Client: The target is a YdhG-like domain-containing protein: MDAHIAAIKDWRGETLARLRDIIRQADPDVVEEWKWAIPVWSHDGILCTGEIYKNAVKTTFPRGAALDDPSGLFNSSLGGNTRRAIDFPVGARIDAKALTALIRAAVALNTAKKADARPSRAAKRSDAVATKPRSK

The starting design is a 74-residue minibinder: QSLLEIARTPEGANRIIRLFIANGNLSEEFVNEFIESVKLLSPEMKQVYKDFFKEYFGGAESLDPFARRFSRAV

Predicted starting complex, target first:
């Protein structure tokens, strides 16, 4: 990961480094991985990925559609069934407080989903089906 | 270069996987061709895609209809 970020010699490298710092501060237990030739951040499953494009740095949240986003950070993949993303164009400011809250929400979602999958499946499957449907 | 030729290599797999991560609007034609191409791959390369769909989307239990379809077909 460090070598990948250091090899990007323009504003996109700086943006990706800032994104990484915020993720690590938001979740000190985050696991940093190199998968699919990109950064992947995980805690009880994938939280988000980091990608470099010609005109943007992108972070995609696989479960972004299930996250509350009160600050409106998601601006890409808005039609996704499960995923949402944030594109950072040149000159974009990263709202560190809002992003921290989003990362922590993603961790909480992953942890809650993992906990639901562990109990006896016969007994807990009925309770899982009766979860909070259509709250909005 | 055909989708099968791209999908057959580790480097090509990374490119295709990043496309699925970044793009929620892939056509059904592309998705169909992708699934049929993966069925023709070596067991090792099939497993690369199976691992991605399980890890990123949740496999056969995913809320994403394409991930469920891939997991059932491959």
């Amino acid at each position: 990961m460090d070598a990948h970020i250091a090899a990007i010699k323009d504003w996109r490298g700086e943006t990706l480094a800032r994104l990484r710092d915020i993720i690590r501060q938001a979740d000190p237990d985050v696991v940093e991985e190199w998968k699919w030739a990109i950064p992947v951040w995980s805690h009880d499953g994938i939280l988000c990925t980091g990608e470099i494009y010609k005109n943007a740095v992108k972070t995609t949240f696989p479960r972004g559609a299930a996250l509350d986003d009160p600050s409106g950070l998601f601006n890409s993949s808005l039609g996704g069934n499960t995923r949402r993303a944030i594109d950072f164009p040149v000159g974009a400011r990263i709202d560190a407080k809002a992003l921290t809250a989003l990362i922590r929400a993603a961790v909480a979602l992953n942890t809650a989903k993992k906990a639901d999958a562990r109990p006896s499946r016969a007994a807990k499957r009925s309770d899982a089906v009766a979860t909070k449907p259509r709250s909005k | 270069q055909s989708l099968l030729e791209i999908a057959r290599t580790p480097e090509g797999a990374n490119r295709i996987i990043r496309l699925f991560i970044a793009n929620g609007n892939l056509s059904e034609e592309f998705v169909n061709e992708f699934i049929e191409s993966v069925k023709l791959l070596s067991p090792e390369m099939k497993q690369v895609y199976k691992d991605f769909f399980k890890e990123y989307f949740g496999g056969a239990e995913s809320l994403d209809p394409f991930a469920r379809r891939f997991s059932r077909a491959v």

Where do they meet?

Consultant: On a patch of target strands and loops. Binder Asn14, Ile17 and Ile21 in helix 2, with Phe52 and Tyr56 in helix 4, surround target Trp36. The binder's backbone at Phe20, Ile21 and Asn23 hydrogen-bonds to target Arg83. All structures and outcomes here are computed predictions, with no experimental check.

Client: Taking the best design so far as the parent each time, what does lysine in place of binder Leu63 do?

Consultant: Predicted binding is essentially unchanged, so the parent stays. This loop leucine only grazes target Thr82, and lysine lies just as loosely against Asn81 and Thr82.

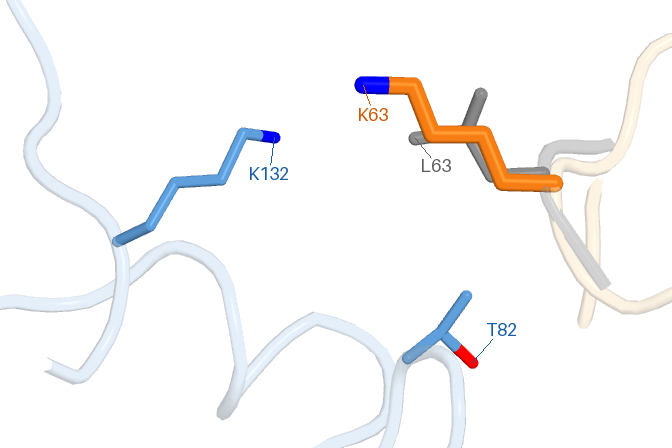
Lysine (orange) in place of Leu63 (gray), with target Thr82 and Lys132 (blue). These views use one predicted model apiece and draw its polar contacts as dashes; the description keeps to bonds found in a majority of the models.

Client: And aspartate in place of both Asn23 and Leu63?

Consultant: The variant scores level with the parent and is not kept. Loop position 23 loses its backbone hydrogen bond to target Arg83, while Asp63 merely brushes target Asn81 and Thr82. Neither new charge finds a firm partner.

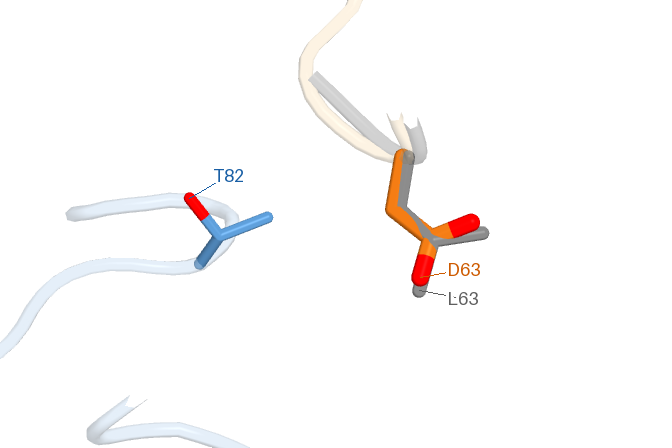
Aspartate in place of Leu63, with target Thr82.

Client: What about proline in place of Gly24?

Consultant: Predicted affinity increases, and this becomes the parent. The loop glycine hardly reaches target Arg83, whereas proline rests against Ser77, Gly80 and Arg83. Binder Ile21 and Asn23 lose their backbone hydrogen bonds to that arginine, so the added packing, and perhaps a stiffer loop, seem to outweigh them.

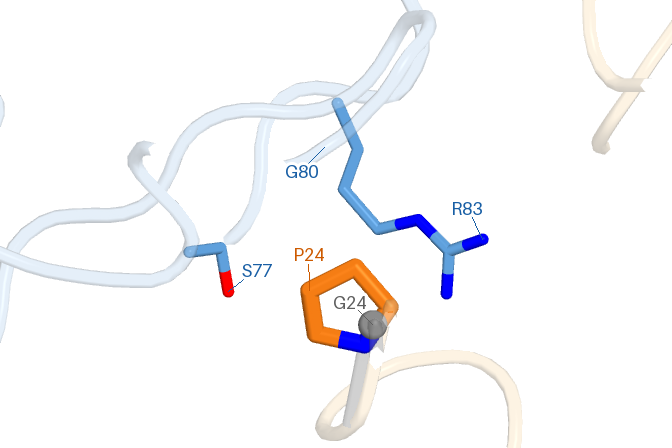
Proline in place of Gly24, with target Ser77, Gly80 and Arg83.

Client: Aspartate in place of Asn14, with threonine in place of Ile21?

Consultant: The modelled interaction gets much weaker. Both positions lose contact with target Trp36, and binder Arg18 loses its hydrogen bond to that residue's backbone. Backbone bonds to target Arg83 return, but apparently cannot make up for uncovering the large indole ring.

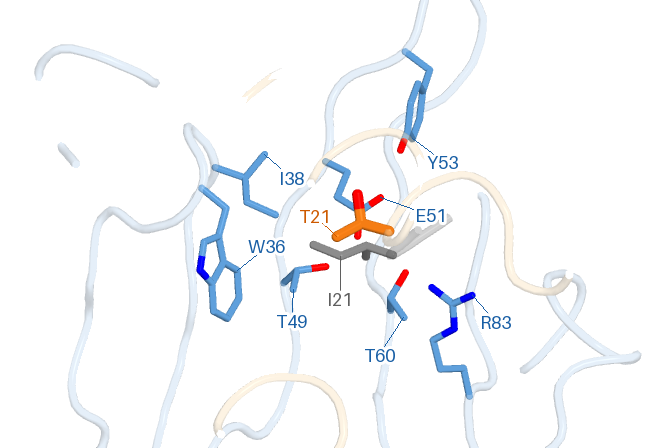
Threonine in place of Ile21, with target Trp36, Thr60 and Arg83.

Client: Histidine in place of Asp64?

Consultant: That is predicted to destabilize the complex greatly. In the parent, this loop aspartate forms a salt bridge with target Arg83. Histidine lacks the negative charge, a plausible cause, though the variant cannot be placed reliably on the target.

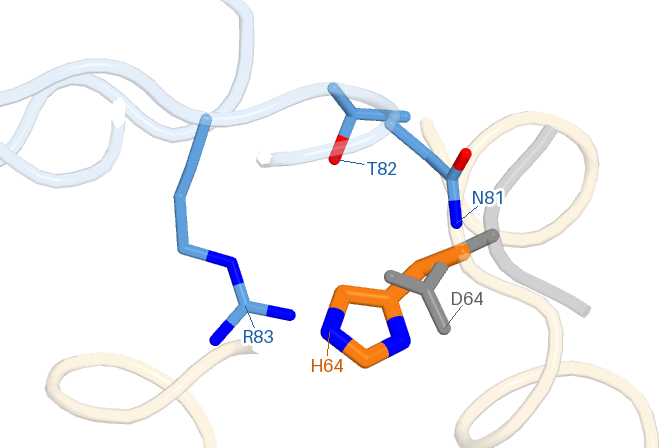
Histidine in place of Asp64, laid onto the parent's pose, with target Asn81, Thr82 and Arg83.

Client: Glutamate in place of Asn23?

Consultant: Predicted affinity holds about steady, and the parent stays. Either residue only skims target Arg83. An acid near an arginine does not necessarily make a salt bridge.

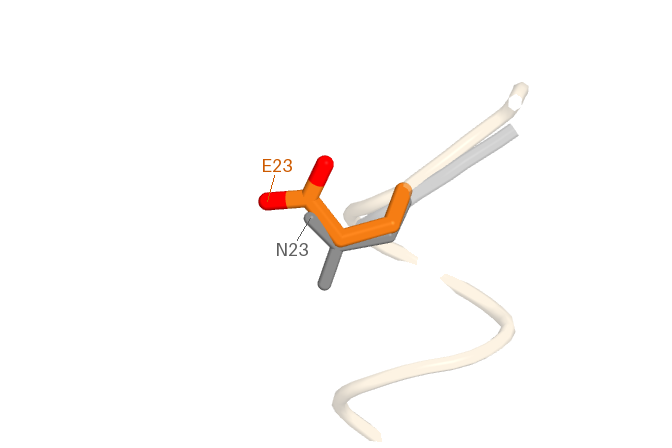
Glutamate in place of Asn23, with no target residue near enough to draw.

Client: Tyrosine in place of Pro24, plus leucine in place of Phe52?

Consultant: This variant scores far below the parent. Its placement is uncertain, so the new contacts are unknown. It removes both the proline lying against target Ser77, Gly80 and Arg83 and an aromatic partner of target Trp36, and either loss could be responsible.

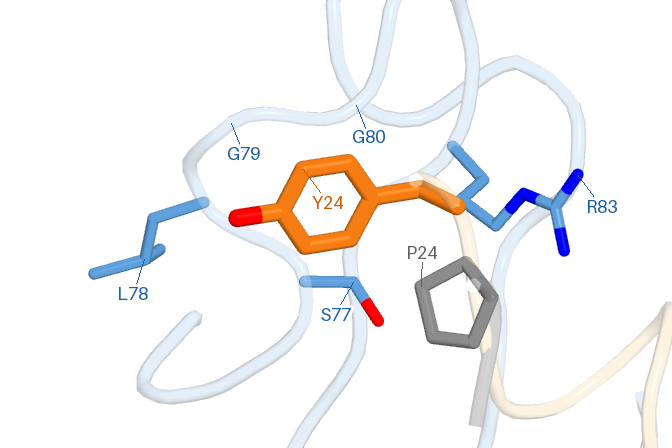
Tyrosine in place of Pro24, with target Ser77, Gly80 and Arg83.

Client: How about tyrosine in place of Ile21 and glutamate in place of Phe57?

Consultant: Predicted binding is sharply reduced. In the parent, Ile21 fits against target Trp36 and Thr60, and Phe57 in helix 4 lies against target Arg83. Extra bulk at one or charge at the other may disrupt this, but there is no dependable pose to inspect.

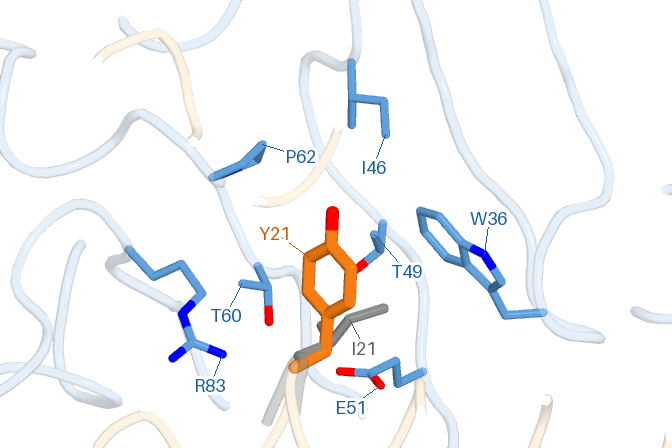
Tyrosine in place of Ile21, with target Trp36, Thr60 and Arg83.

Client: Tryptophan in place of Ile17?

Consultant: Predicted affinity decreases steeply. The new ring still meets target Trp36, but binder Asn14 loses that contact, and binder Arg18 loses both its hydrogen bond there and its packing with target Ile38. The larger side chain probably displaces its neighbours from the target.

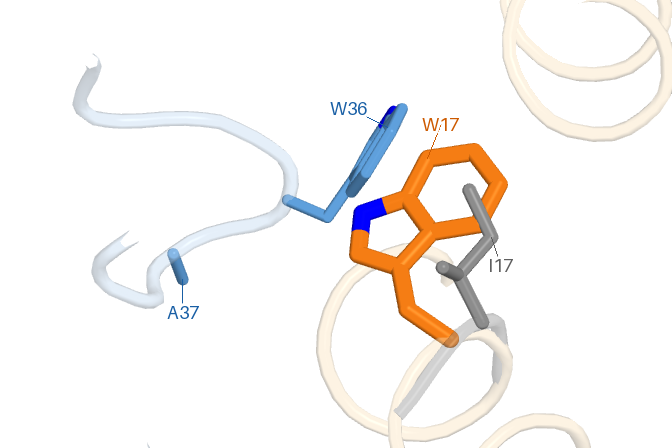
Tryptophan in place of Ile17, with target Trp36 and Ala37.

Client: Leucine in place of both Ala22 and Asn23?

Consultant: The modelled interaction gets weaker. Leu22 reaches target Tyr53 and Lys58, which alanine only grazes, and Leu23 makes a backbone hydrogen bond to target Arg83. These gains in the loop do not explain the decline.

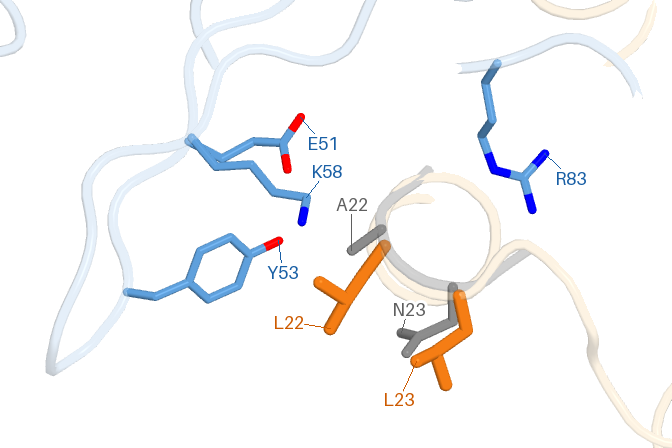
Leucine in place of Ala22 and Asn23, with target Tyr53, Lys58 and Arg83.

Client: Histidine in place of Tyr56, together with tyrosine in place of Phe57?

Consultant: The pair is predicted to destabilize the complex severely. The parent's rings cover target Trp36, Pro62 and Arg83. Both replacements are more polar, which may suit that packing poorly, but the variant's pose is unreliable and the two effects cannot be separated.

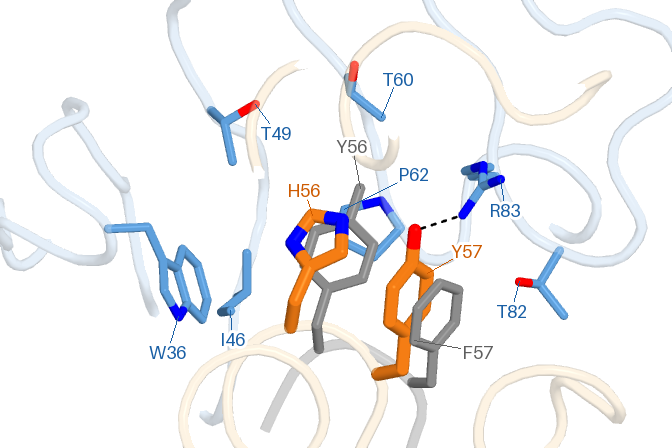
Histidine in place of Tyr56 and tyrosine in place of Phe57, with target Trp36, Pro62 and Arg83.

Client: Histidine in place of Asn14 and tyrosine in place of Ile17?

Consultant: Predicted binding is greatly reduced. Tyr17 keeps contact with target Trp36, but binder positions 14 and 21 lose it, and the Arg18 hydrogen bond goes too. This resembles the tryptophan variant and suggests crowding at 17, although His14 may contribute.

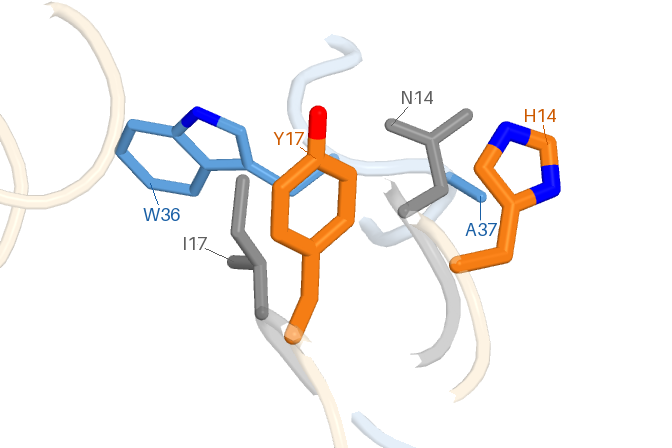
Histidine in place of Asn14 and tyrosine in place of Ile17, with target Trp36 and Ala37.

Client: Phenylalanine in place of Tyr56?

Consultant: The modelled interaction gets stronger, and the change joins Pro24 in the parent. The ring keeps target Pro62 and trades Trp36 for Thr60, while binder Ile21 regains its backbone bond to target Arg83. Without the hydroxyl, the ring is probably easier to bury here.

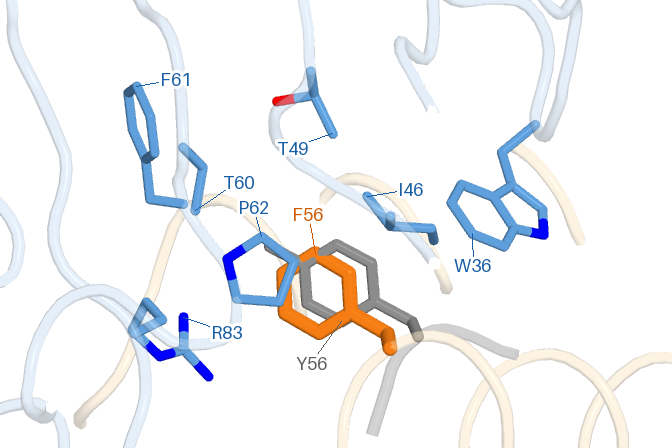
Phenylalanine in place of Tyr56, with target Trp36, Thr60 and Pro62.

Client: Glycine in place of Ile21, with tryptophan in place of Phe57?

Consultant: That scores far below the parent. No trustworthy pose emerges. Glycine removes the side chain that meets target Trp36 and Thr60 and tends to loosen helices, while tryptophan may be too large beside target Arg83.

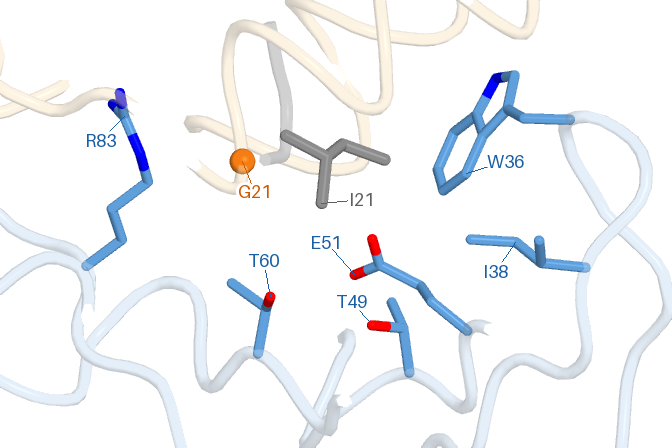
Glycine in place of Ile21, with target Trp36, Thr60 and Arg83.

Client: Tryptophan in place of Asn14?

Consultant: Predicted affinity decreases. Both side chains touch target Trp36 and Ala37, so the added bulk finds no new partner, and the contacts leave the loss unexplained.

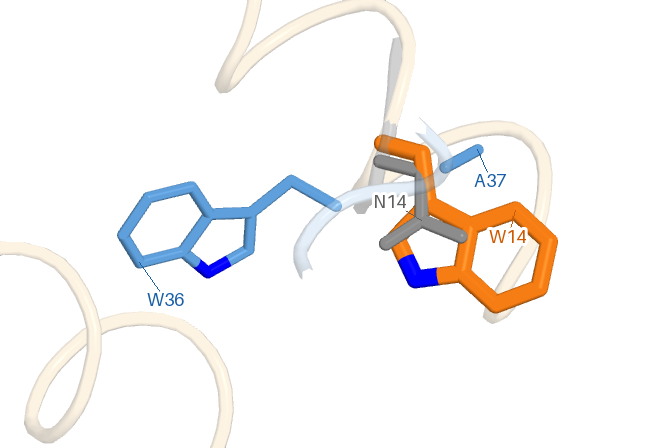
Tryptophan in place of Asn14, with target Trp36 and Ala37.

Client: Glutamate in place of Pro24 and asparagine in place of Asp64?

Consultant: Predicted binding is reduced. Glu24 gains a salt bridge with target Arg83 and a hydrogen bond to the Asn81 backbone, but loses Ser77, and binder Pro65 leaves target Asn81. Position 64 makes only slight contact in both this parent and the variant. The polar gains may not repay the loss of proline's shape.

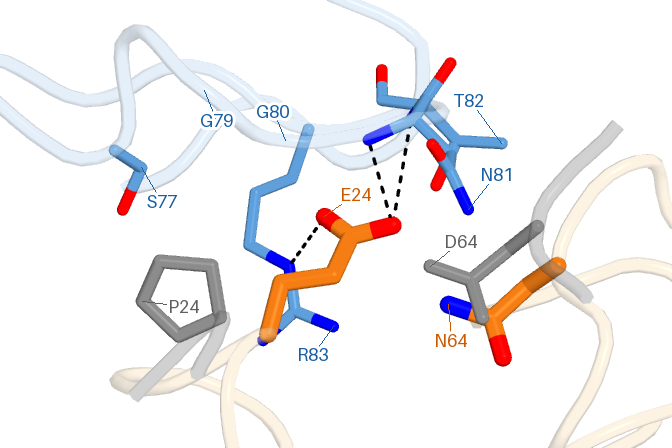
Glutamate in place of Pro24 and asparagine in place of Asp64, with target Ser77, Asn81 and Arg83.

Client: Proline in place of Ala22, plus phenylalanine in place of Ser71?

Consultant: Together they are predicted to stabilize the complex, and both carry forward. Where alanine makes glancing contacts, Pro22 sits against target Lys58 and hydrogen-bonds through its backbone to target Ser77. Binder Phe56 regains target Trp36, and the Leu63 backbone bonds to target Asn81. Position 71 in helix 5 has no lasting target contact either way, so proline seems the likelier cause, though no variant isolates it.

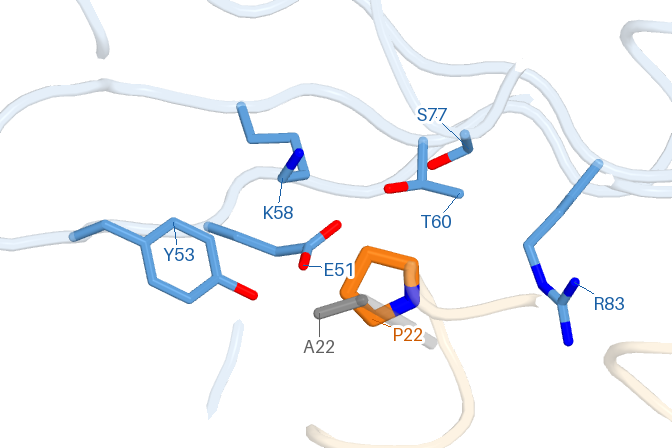
Proline in place of Ala22, with target Lys58 and Ser77.

Client: Histidine in place of Phe52?

Consultant: The modelled interaction gets far weaker. Histidine still lies against target Trp36 and adds a hydrogen bond to it, but binder Asn14 and Arg18 lose target Ala37 and Ile38, respectively. A nonpolar ring appears to be worth more here than the extra bond.

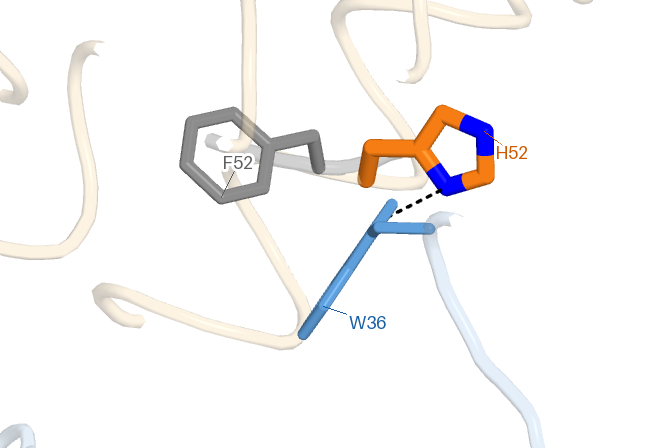
Histidine in place of Phe52, with target Trp36.

Client: Leucine in place of Pro22 and glutamate in place of Pro24?

Consultant: Predicted affinity decreases sharply. Leu22 meets target Tyr53 and Lys58 but lacks the backbone bond to Ser77, while Glu24 bonds to the backbone of target Gly79. Binder Phe56 loses target Trp36, and Leu63 its bond to target Asn81. Without its prolines, the loop may position the interface less precisely.

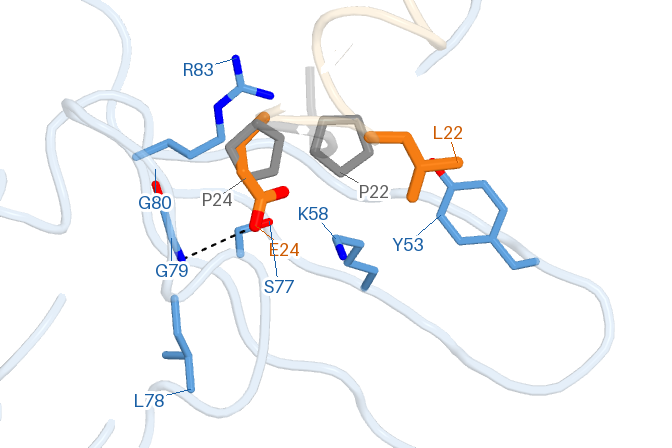
Leucine in place of Pro22 and glutamate in place of Pro24, with target Tyr53, Lys58, Ser77 and Gly79.

Client: Which design comes out best overall?

Consultant: The one carrying Pro22, Pro24, Phe56 and Phe71. It scores far above the start, with a confidently predicted interface: QSLLEIARTPEGANRIIRLFIPNPNLSEEFVNEFIESVKLLSPEMKQVYKDFFKEFFGGAESLDPFARRFFRAV

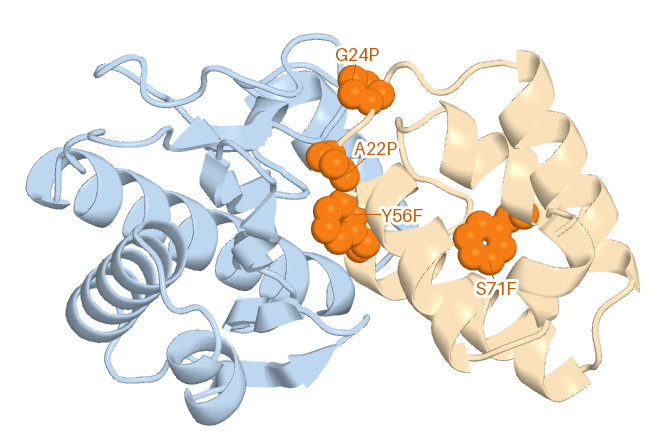
The final complex, with the target pale blue, the binder pale orange and the changed side chains as orange spheres.

Client: So what does this target want from a binder?

Consultant: The predictions favor a snug, mostly nonpolar enclosure for target Trp36: isoleucines at binder positions 17 and 21, phenylalanines at 52 and 56, and a compact asparagine at 14. Alongside, binder Arg18 bonds to the tryptophan's backbone, and binder Glu55 pairs with target Lys35.

Around target Arg83, they favor backbone hydrogen bonds from binder Phe20 and Ile21, the ring of Phe57 and a negative charge at 64. Prolines at 22 and 24 suit target Lys58 and the loop from Ser77 to Gly80. Binder positions 23 and 63 tolerate the charged residues tried.

The predictions argue against large aromatics at 14 or 17, polar rings at 52 or 56, and giving up the prolines. Ile21 and Phe57 also look worth keeping, though that evidence comes only from paired changes. An added hydrogen bond or salt bridge is no assurance of better predicted binding when nearby packing suffers.